The target is an HPF/RaiA family ribosome-associated protein from Spartinivicinus. The site spans its N-terminal strand and the neighbouring helix, and the binder is an antibody Fv. All structures and binding effects described here are computed, not measured.

Target sequence: MNINISLRNLSDNGEIINYIDHRLSFAFARTFDKIAHASITLSNINGPKGGIDKQCQIILKPIGMRKIVVSEKQESLRQAIDQCLHRASQCLNRKVKRKQVLFRKQQQKATLHSVSLVS

Starting design: VH: EVQLVESGGGLIQPGGSLRLSCSASEFGRFLYSLTWVRQAPGKGLEWVSIINSGGSTNYADSVKGRFSISRDDSRNTLYLQMNSLRAEDTAVYYCARSYDPRVTGGLYGAFDIWGQGTMVTVSS VL: QSALTQPPSASGSPGQSVTISCTGTRSDIEDYNYVSWYQQHPGKAPKLIISEVSKRPSGVPARFSGSKSGNRASLTVSGLQTEDEADYYCSSYADSSNTYVFGTGTKVTVL

The predicted pose of the binder on its target:
Amino acid sequence: MNINISLRNLSDNGEIINYIDHRLSFAFARTFDKIAHASITLSNINGPKGGIDKQCQIILKPIGMRKIVVSEKQESLRQAIDQCLHRASQCLNRKVKRKQVLFRKQQQKATLHSVSLVS
Amino acid sequence: EVQLVESGGGLIQPGGSLRLSCSASEFGRFLYSLTWVRQAPGKGLEWVSIINSGGSTNYADSVKGRFSISRDDSRNTLYLQMNSLRAEDTAVYYCARSYDPRVTGGLYGAFDIWGQGTMVTVSS
Amino acid sequence: QSALTQPPSASGSPGQSVTISCTGTRSDIEDYNYVSWYQQHPGKAPKLIISEVSKRPSGVPARFSGSKSGNRASLTVSGLQTEDEADYYCSSYADSSNTYVFGTGTKVTVL
Repeated sequence: MNINISLRNLSDNGEIINYIDHRLSFAFARTFDKIAHASITLSNINGPKGGIDKQCQIILKPIGMRKIVVSEKQESLRQAIDQCLHRASQCLNRKVKRKQVLFRKQQQKATLHSVSLVS
Repeated sequence: EVQLVESGGGLIQPGGSLRLSCSASEFGRFLYSLTWVRQAPGKGLEWVSIINSGGSTNYADSVKGRFSISRDDSRNTLYLQMNSLRAEDTAVYYCARSYDPRVTGGLYGAFDIWGQGTMVTVSS
Repeated sequence: QSALTQPPSASGSPGQSVTISCTGTRSDIEDYNYVSWYQQHPGKAPKLIISEVSKRPSGVPARFSGSKSGNRASLTVSGLQTEDEADYYCSSYADSSNTYVFGTGTKVTVL
């Protein structure tokens, strides 16, 4: 899995990157080998007044599937990261399960077709 | 808090082989690179090898073909296999961590965490 | 791959400023912001003091500063103290080759 991190209007003393690395281990522990590319962009979007001014965007490109785009805005960067990773992971898990179900249905149809030709 | 501890150094004859280990409580899996840097007695620092978070490796020309870097994420251990050792390989070997410069867009290419080093002496 | 060039030594009295140069190729220094500086006391591992040309990690005193101009990076130690006596190394990441290079090292002496 290739990963790209971009910080926009933010500085990091190592704490945010370490947090993302740790959270990636939880979010994609069983699925990271099904992801070709992940792009994570972190932004401070509204300046100094507080409120909802931290944004996380995640773009996942799963192998053999359409990309997943998730964006979250929160008061804290950690909350935005957490919500983005949670939603991206859920979307990936649904796509992986759907592909597995379709593959099993195709195998079942092929087996029934082979039996019909023999009999 | 990450701490790096090297081991496996010692005295070896020219032509011999040695494997260094570097252990941590965690390295980081996706966003960090691991590096070996050596320092001959009384000399400066010399970069030896890197293994990036995606598993790609590279080596200094002086060790290419003789040294092999690898990592075991399940044991949080970095290795340096050193073959065909020469007298000029005599040095303190440090392991070090950096943010993966190819992943972080090159923002963080510095070695933020270093081990205390392990001494390798290649002498007859 | 050539080492980055540093002066072999520099010195100053307590309270003075010392500046150490680090010269490389265009691709080593000018084109990128991957320059870092390390302090090494005798018998100890190197310690990161400056990253990304001018960024100071947490816990590093404010008297350490970094800059660059062209293919030259500089480390300045202002308000020199006796504990600043050490060897100093610059380093850069060569993006095109995925390699690192260290400077030749500078011994700083506090008079």

Numbering is sequential along each chain. Binder residues are marked VH or VL, and unmarked residues belong to the target. Each design is compared with the working design, the best one so far.

## Design 1

Q: VH Gly28 grazes Asp21, while VH Phe30 rests against Met1, Ile3, Leu24, Ser25 and Phe32 and hydrogen-bonds to Asp21 through its backbone. Do VH Gly28 to Lys and VH Phe30 to Leu make a weaker binder?

A: Yes, predicted binding is far weaker, with no reliable placement on the target. Leucine may cover the greasy patch poorly, or lysine may distort the loop.

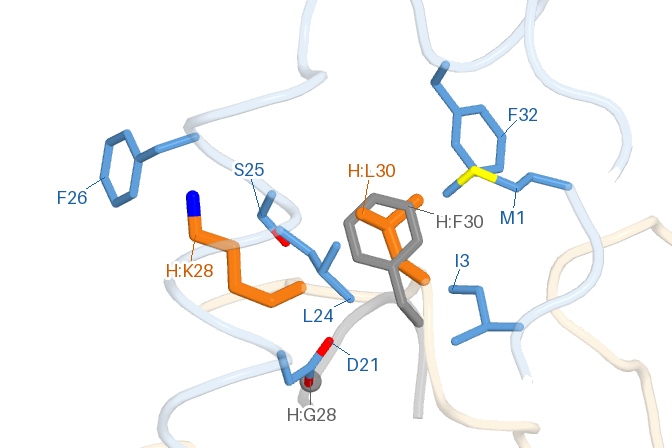
VH Phe30 to Leu and VH Gly28 to Lys near Asp21, Leu24 and Phe32, with old side chains gray, new ones orange and target residues blue. The close-ups each come from a single predicted structure, whose polar contacts are dashed; the discussion ignores those that don't recur across predictions.

## Design 2

Q: VH Val103 meets Ile3, and VH Tyr108 brushes Leu7, Asp12 and Ile17. How do VH Val103 to Leu and VH Tyr108 to Glu alter recognition?

A: Predicted recognition worsens greatly. The new complex is too uncertain for its contacts to explain why.

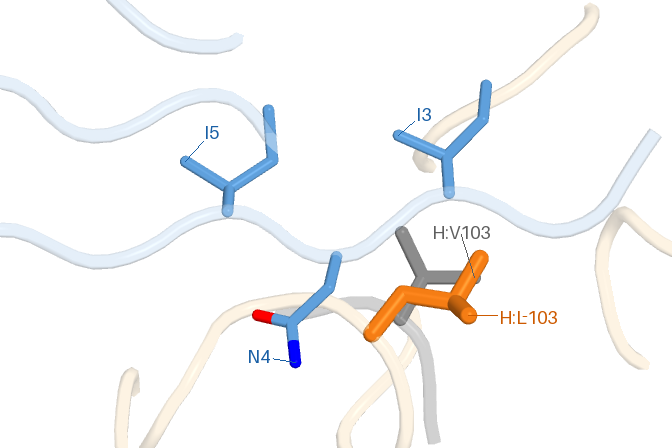
VH Val103 to Leu beside Ile3, Asn4 and Ile5.

## Design 3

Q: VH Arg29 leans on Phe32 and its backbone bonds to Asp21, while VH Arg97 just reaches Asn18. What do VH Arg29 to Met and VH Arg97 to Ala do to binding?

A: They severely impair predicted binding, leaving no dependable pose. Losing positive charge near the acidic Asp21 may contribute.

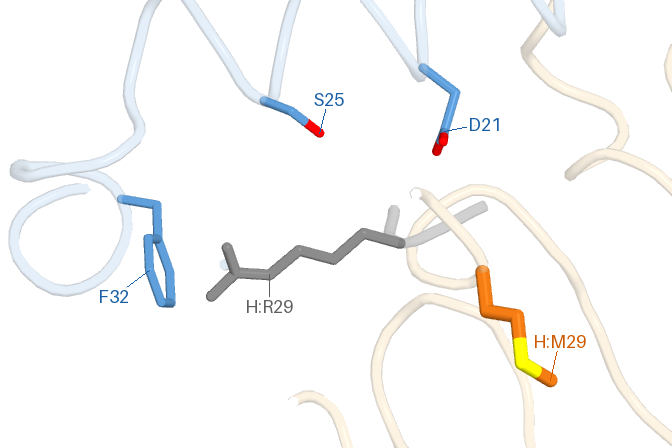
VH Arg29 to Met, overlaid on the earlier pose, with Asp21, Ser25 and Phe32.

## Design 4

Q: VH Gly28 skims Asp21, and VH Tyr108 skims Leu7, Asp12 and Ile17. Would VH Gly28 to Asn and VH Tyr108 to His tighten or loosen the grip?

A: They are predicted to loosen it, and the placement becomes uncertain. The loop may need glycine's flexibility, though neither change is tested alone.

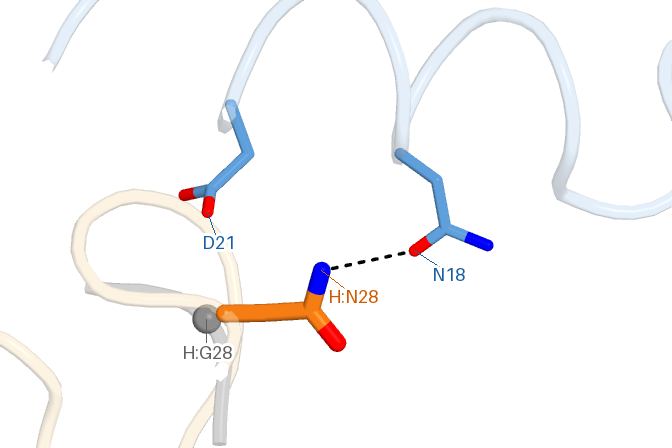
VH Gly28 to Asn near Asn18 and Asp21.

## Design 5

Q: VH Arg29 and VH Phe30 both touch Phe32 and bond to Asp21, and the latter also covers the patch around Leu24. Do VH Arg29 to Ser and VH Phe30 to Ile weaken the binder?

A: Yes, predicted binding is much weaker, without a trustworthy pose. The smaller side chains may leave that hydrophobic surface uncovered.

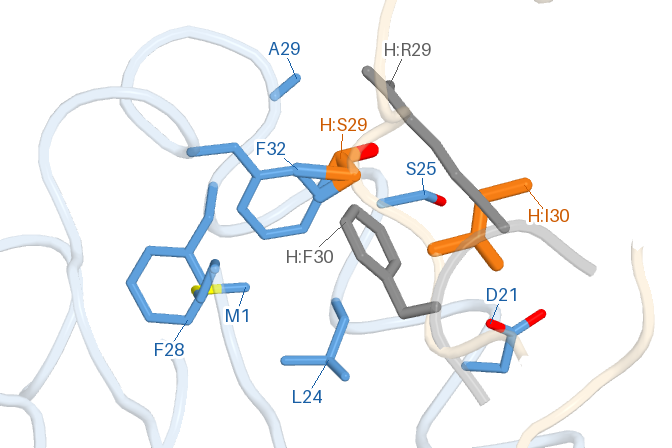
VH Phe30 to Ile and VH Arg29 to Ser near Asp21, Leu24 and Phe32.

## Design 6

Q: VH Leu31 nestles among Ile3, Ile5, Ile17 and Ile20, its backbone bonding to Asp21, while VH Arg97 grazes Asn18. How do VH Leu31 to Asn and VH Arg97 to Lys alter recognition?

A: Modelled recognition worsens sharply, and no clear placement emerges. Burying a polar amide among isoleucines is a likely cost.

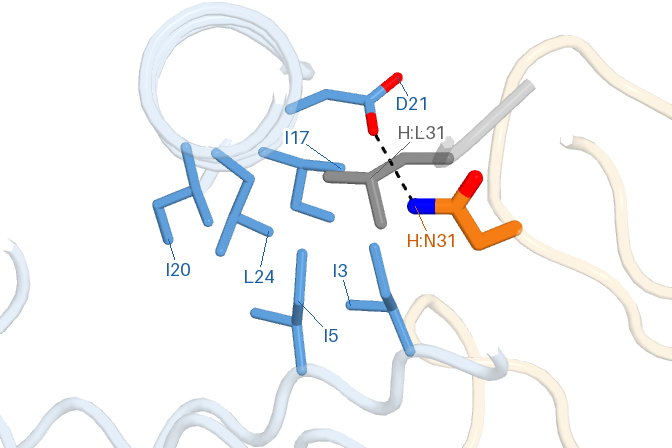
VH Leu31 to Asn among Ile3, Ile5, Ile17 and Ile20.

## Design 7

Q: VH Arg97 lightly contacts Asn18, as VH Tyr108 does Leu7, Asp12 and Ile17. What do VH Arg97 to Ile and VH Tyr108 to His do to binding?

A: They greatly impair computed binding, and the pose is unreliable. Such faint contacts explain little, but the arginine may help shape CDR-H3.

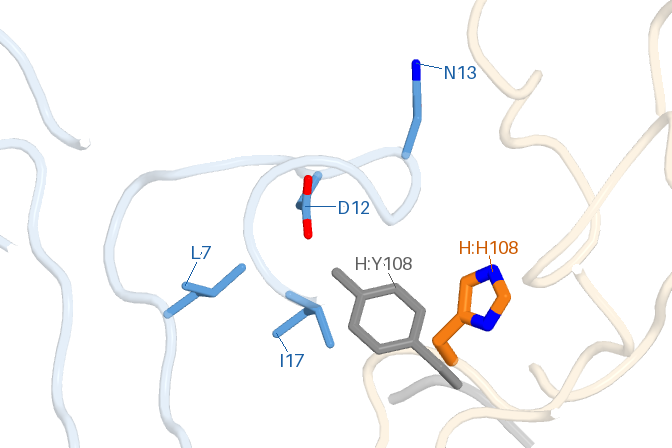
VH Tyr108 to His near Leu7, Asp12 and Ile17.

## Design 8

Q: VH Phe30 covers the Leu24 patch, and VH Leu31 sits in the target's isoleucine cluster. Would VH Phe30 to Tyr and VH Leu31 to Met tighten or loosen the grip?

A: The predicted grip loosens, with no dependable placement. An added hydroxyl or a longer chain may fit these surfaces less well.

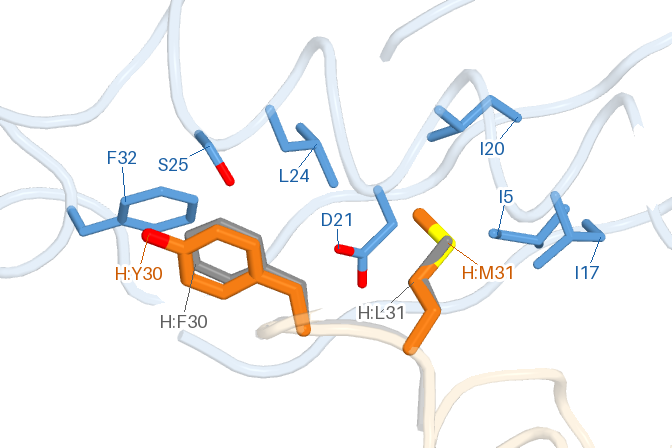
VH Phe30 to Tyr and VH Leu31 to Met near Ile5, Asp21 and Leu24.

## Design 9

Q: VH Glu26 and VH Gly105 make no lasting target contact. Do VH Glu26 to Tyr and VH Gly105 to Ile make a weaker binder?

A: No, a stronger one is predicted, and both changes enter the working design. VH Tyr26 lies against Asn18 and Asp21, hydrogen-bonding to Asp21 and to the backbones of Asn18 and His22. VH Ile105 meets Ile5 and Ile17. VH Arg102 and VH Thr104 gain backbone-to-backbone bonds with Ile3, while VH Tyr99 loses its bond to Gly14.

Replacing an acid near Asp21 and burying more hydrophobic surface could both help, though their shares cannot be separated.

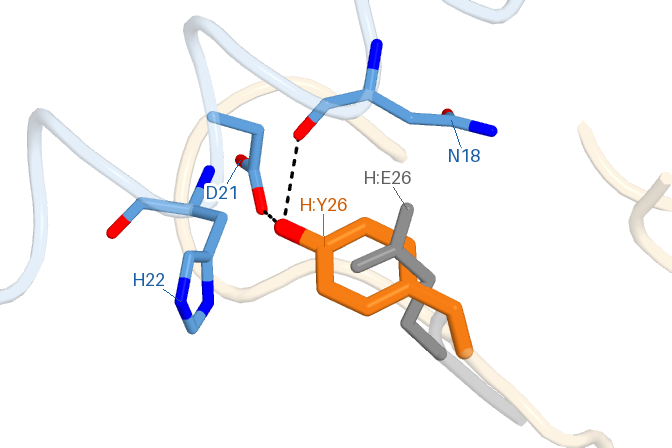
VH Glu26 to Tyr beside Asn18, Asp21 and His22, with the old binder overlaid on the new pose.

## Design 10

Q: VH Arg97 now hydrogen-bonds to Asn18, and VH Tyr99 rests on Ile17. How do VH Arg97 to Tyr and VH Tyr99 to Asp alter recognition?

A: Predicted recognition becomes far worse, with no credible pose. The changes probably sacrifice a hydrogen bond and set a charge against hydrophobic Ile17.

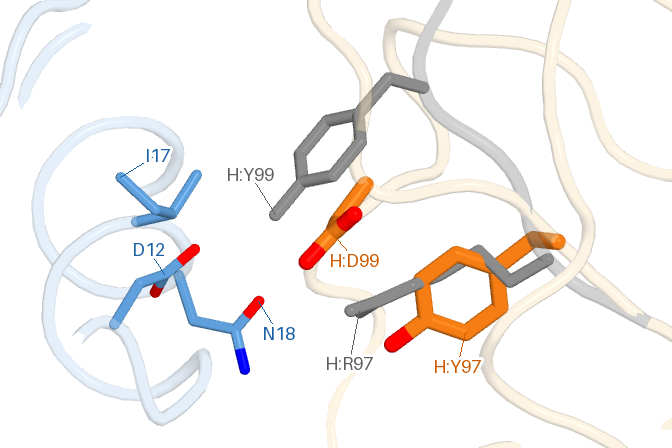
VH Tyr99 to Asp and VH Arg97 to Tyr, overlaid on the earlier pose, with Asp12, Ile17 and Asn18.

## Design 11

Q: VH Phe30 touches Leu24, Ser25 and Phe32, VH Leu31 touches Ile3 and Ile5, and both backbones bond to Asp21. What do VH Phe30 to Tyr and VH Leu31 to Gly do to binding?

A: They badly impair predicted binding, and the placement is unclear. Glycine probably leaves a hydrophobic gap, although the tyrosine may also cost something.

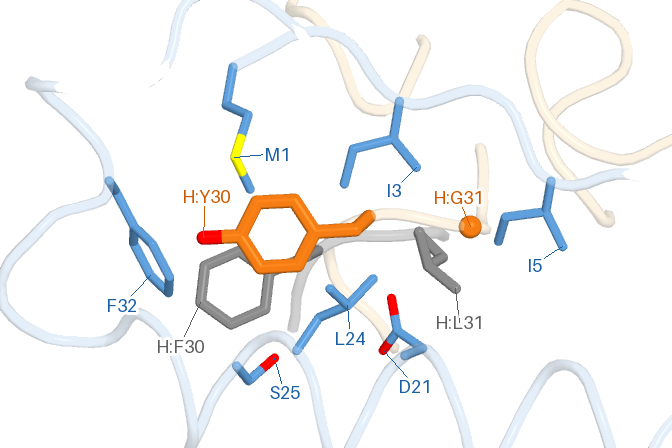
VH Phe30 to Tyr and VH Leu31 to Gly near Ile3, Ile5, Asp21 and Leu24.

## Design 12

Q: VH Tyr32 bonds to Asn18 and touches Asp21, while VH Ile105 contacts Ile5 and Ile17. Would VH Tyr32 to Leu and VH Ile105 to Asn tighten or loosen the grip?

A: Likely neither. Predicted binding is about the same, so the working design stays. VH Leu32 meets Ile17, and VH Asn105 touches Asn4 and bonds to the Ile5 backbone. VH Val2 reaches Gly14. VH Thr104 gains contact with Asn2 and a bond to the Ile3 backbone, but loses its backbone pairing with Ile5. These gains and losses may cancel.

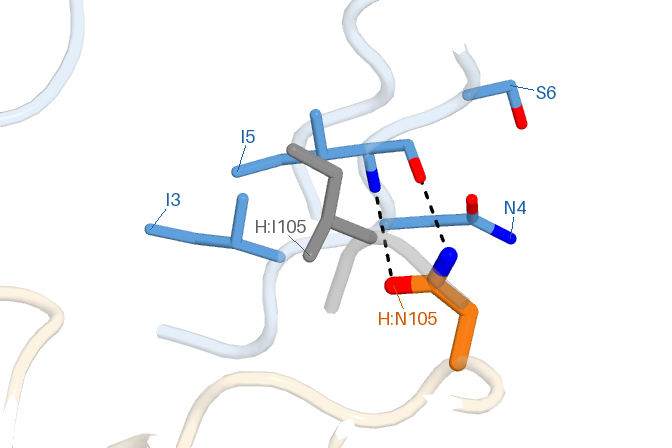
VH Ile105 to Asn beside Asn4 and Ile5, with the old binder overlaid on the new pose.

## Design 13

Q: VH Leu31 contacts Ile3, Ile5 and Asp21, and VH Tyr32 contacts Asn18 and Asp21. Do VH Leu31 to Gly and VH Tyr32 to Ser weaken the binder?

A: Yes, it is predicted to be far weaker and cannot be placed reliably. Shrinking both neighbours probably strips away much of CDR-H1's contact surface.

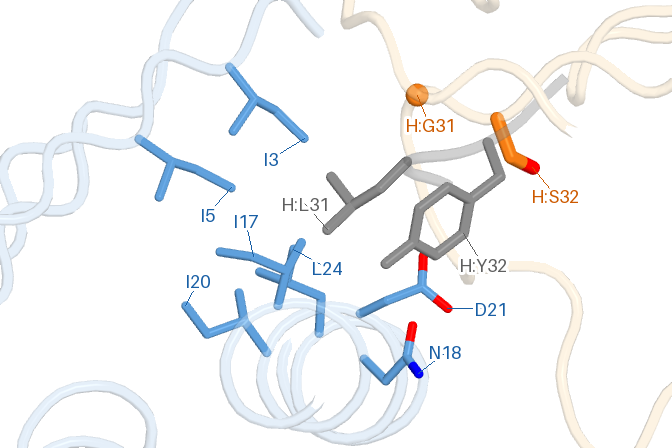
VH Leu31 to Gly and VH Tyr32 to Ser, overlaid on the earlier pose, with Ile3, Ile5, Asn18 and Asp21.

## Design 14

Q: Neither VH Tyr108 nor VH Asp112 consistently touches the target in the working design. How do VH Tyr108 to Glu and VH Asp112 to Gln alter recognition?

A: Predicted recognition improves, and both changes are kept. Neither new residue holds a target contact, though VH Thr104 gains one with Asn4. The contacts do little to explain the gain, which may be indirect. The same glutamate appears in design 2, so its partner change or the surrounding sequence seems to matter.

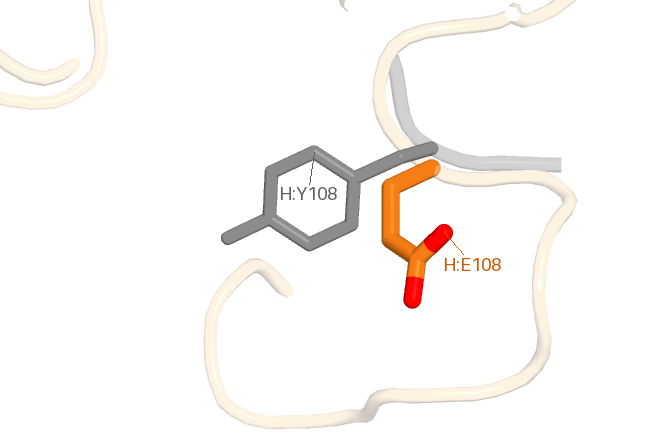
VH Tyr108 to Glu, with no target residue close enough to draw.

## Design 15

Q: VH Phe30 meets Leu24, Ser25 and Phe32 and bonds to Asp21, while VL Asp95 has no persistent target contact. What do VH Phe30 to Met and VL Asp95 to Glu do to binding?

A: They enhance predicted binding and join the working design. VH Met30 keeps Leu24, Ser25 and the backbone bond to Asp21 but gives up Phe32, and VL Glu95 gains no lasting contact. Flexible, unbranched methionine may settle well against the helix, but neither change can be credited alone.

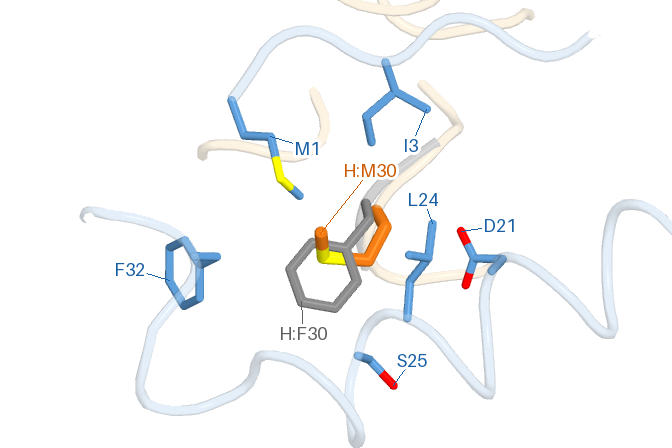
VH Phe30 to Met near Asp21, Leu24, Ser25 and Phe32.

## What the target wants

The best is design 15, which carries VH Glu26 to Tyr, VH Phe30 to Met, VH Gly105 to Ile, VH Tyr108 to Glu, VH Asp112 to Gln and VL Asp95 to Glu. It is predicted to bind far better than the start, with moderate confidence in its interface.

Final design: VH: EVQLVESGGGLIQPGGSLRLSCSASYFGRMLYSLTWVRQAPGKGLEWVSIINSGGSTNYADSVKGRFSISRDDSRNTLYLQMNSLRAEDTAVYYCARSYDPRVTIGLEGAFQIWGQGTMVTVSS VL: QSALTQPPSASGSPGQSVTISCTGTRSDIEDYNYVSWYQQHPGKAPKLIISEVSKRPSGVPARFSGSKSGNRASLTVSGLQTEDEADYYCSSYAESSNTYVFGTGTKVTVL

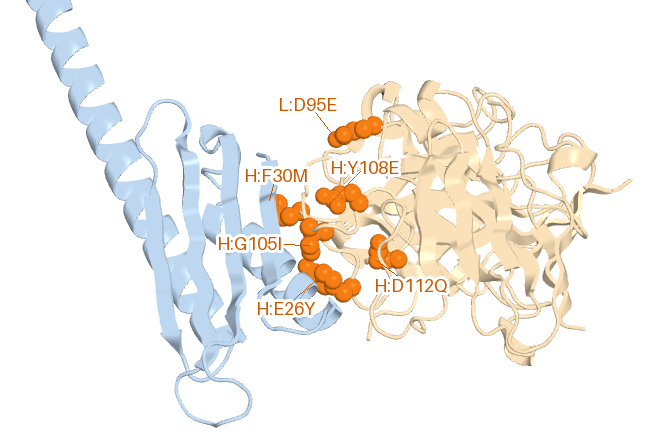
The whole final complex, with the target pale blue, the binder pale orange and side chains that differ from the start as orange spheres.

The predictions favor an interface carried by VH. On the helix, they favor hydrogen bonds to Asp21 from VH Tyr26 and the backbone of VH positions 29 to 31, and to Asn18 from VH Tyr26, VH Tyr32 and VH Arg97. Along the strand, they favor backbone pairing by VH Arg102 and VH Thr104.

They also favor hydrophobic cover: VH Met30 against Leu24, VH Leu31 against Ile3 and Ile5, and VH Tyr99 and VH Ile105 against Ile17. VH positions 32 and 105 show some latitude, accepting leucine and asparagine together.

Because all changes come in pairs, the cautions are tentative. The predictions argue against replacing VH Gly28, VH Arg29 or VH Arg97, against leucine, isoleucine or tyrosine at VH position 30, against an acid at VH position 99, and especially against a tiny or polar residue in place of VH Leu31.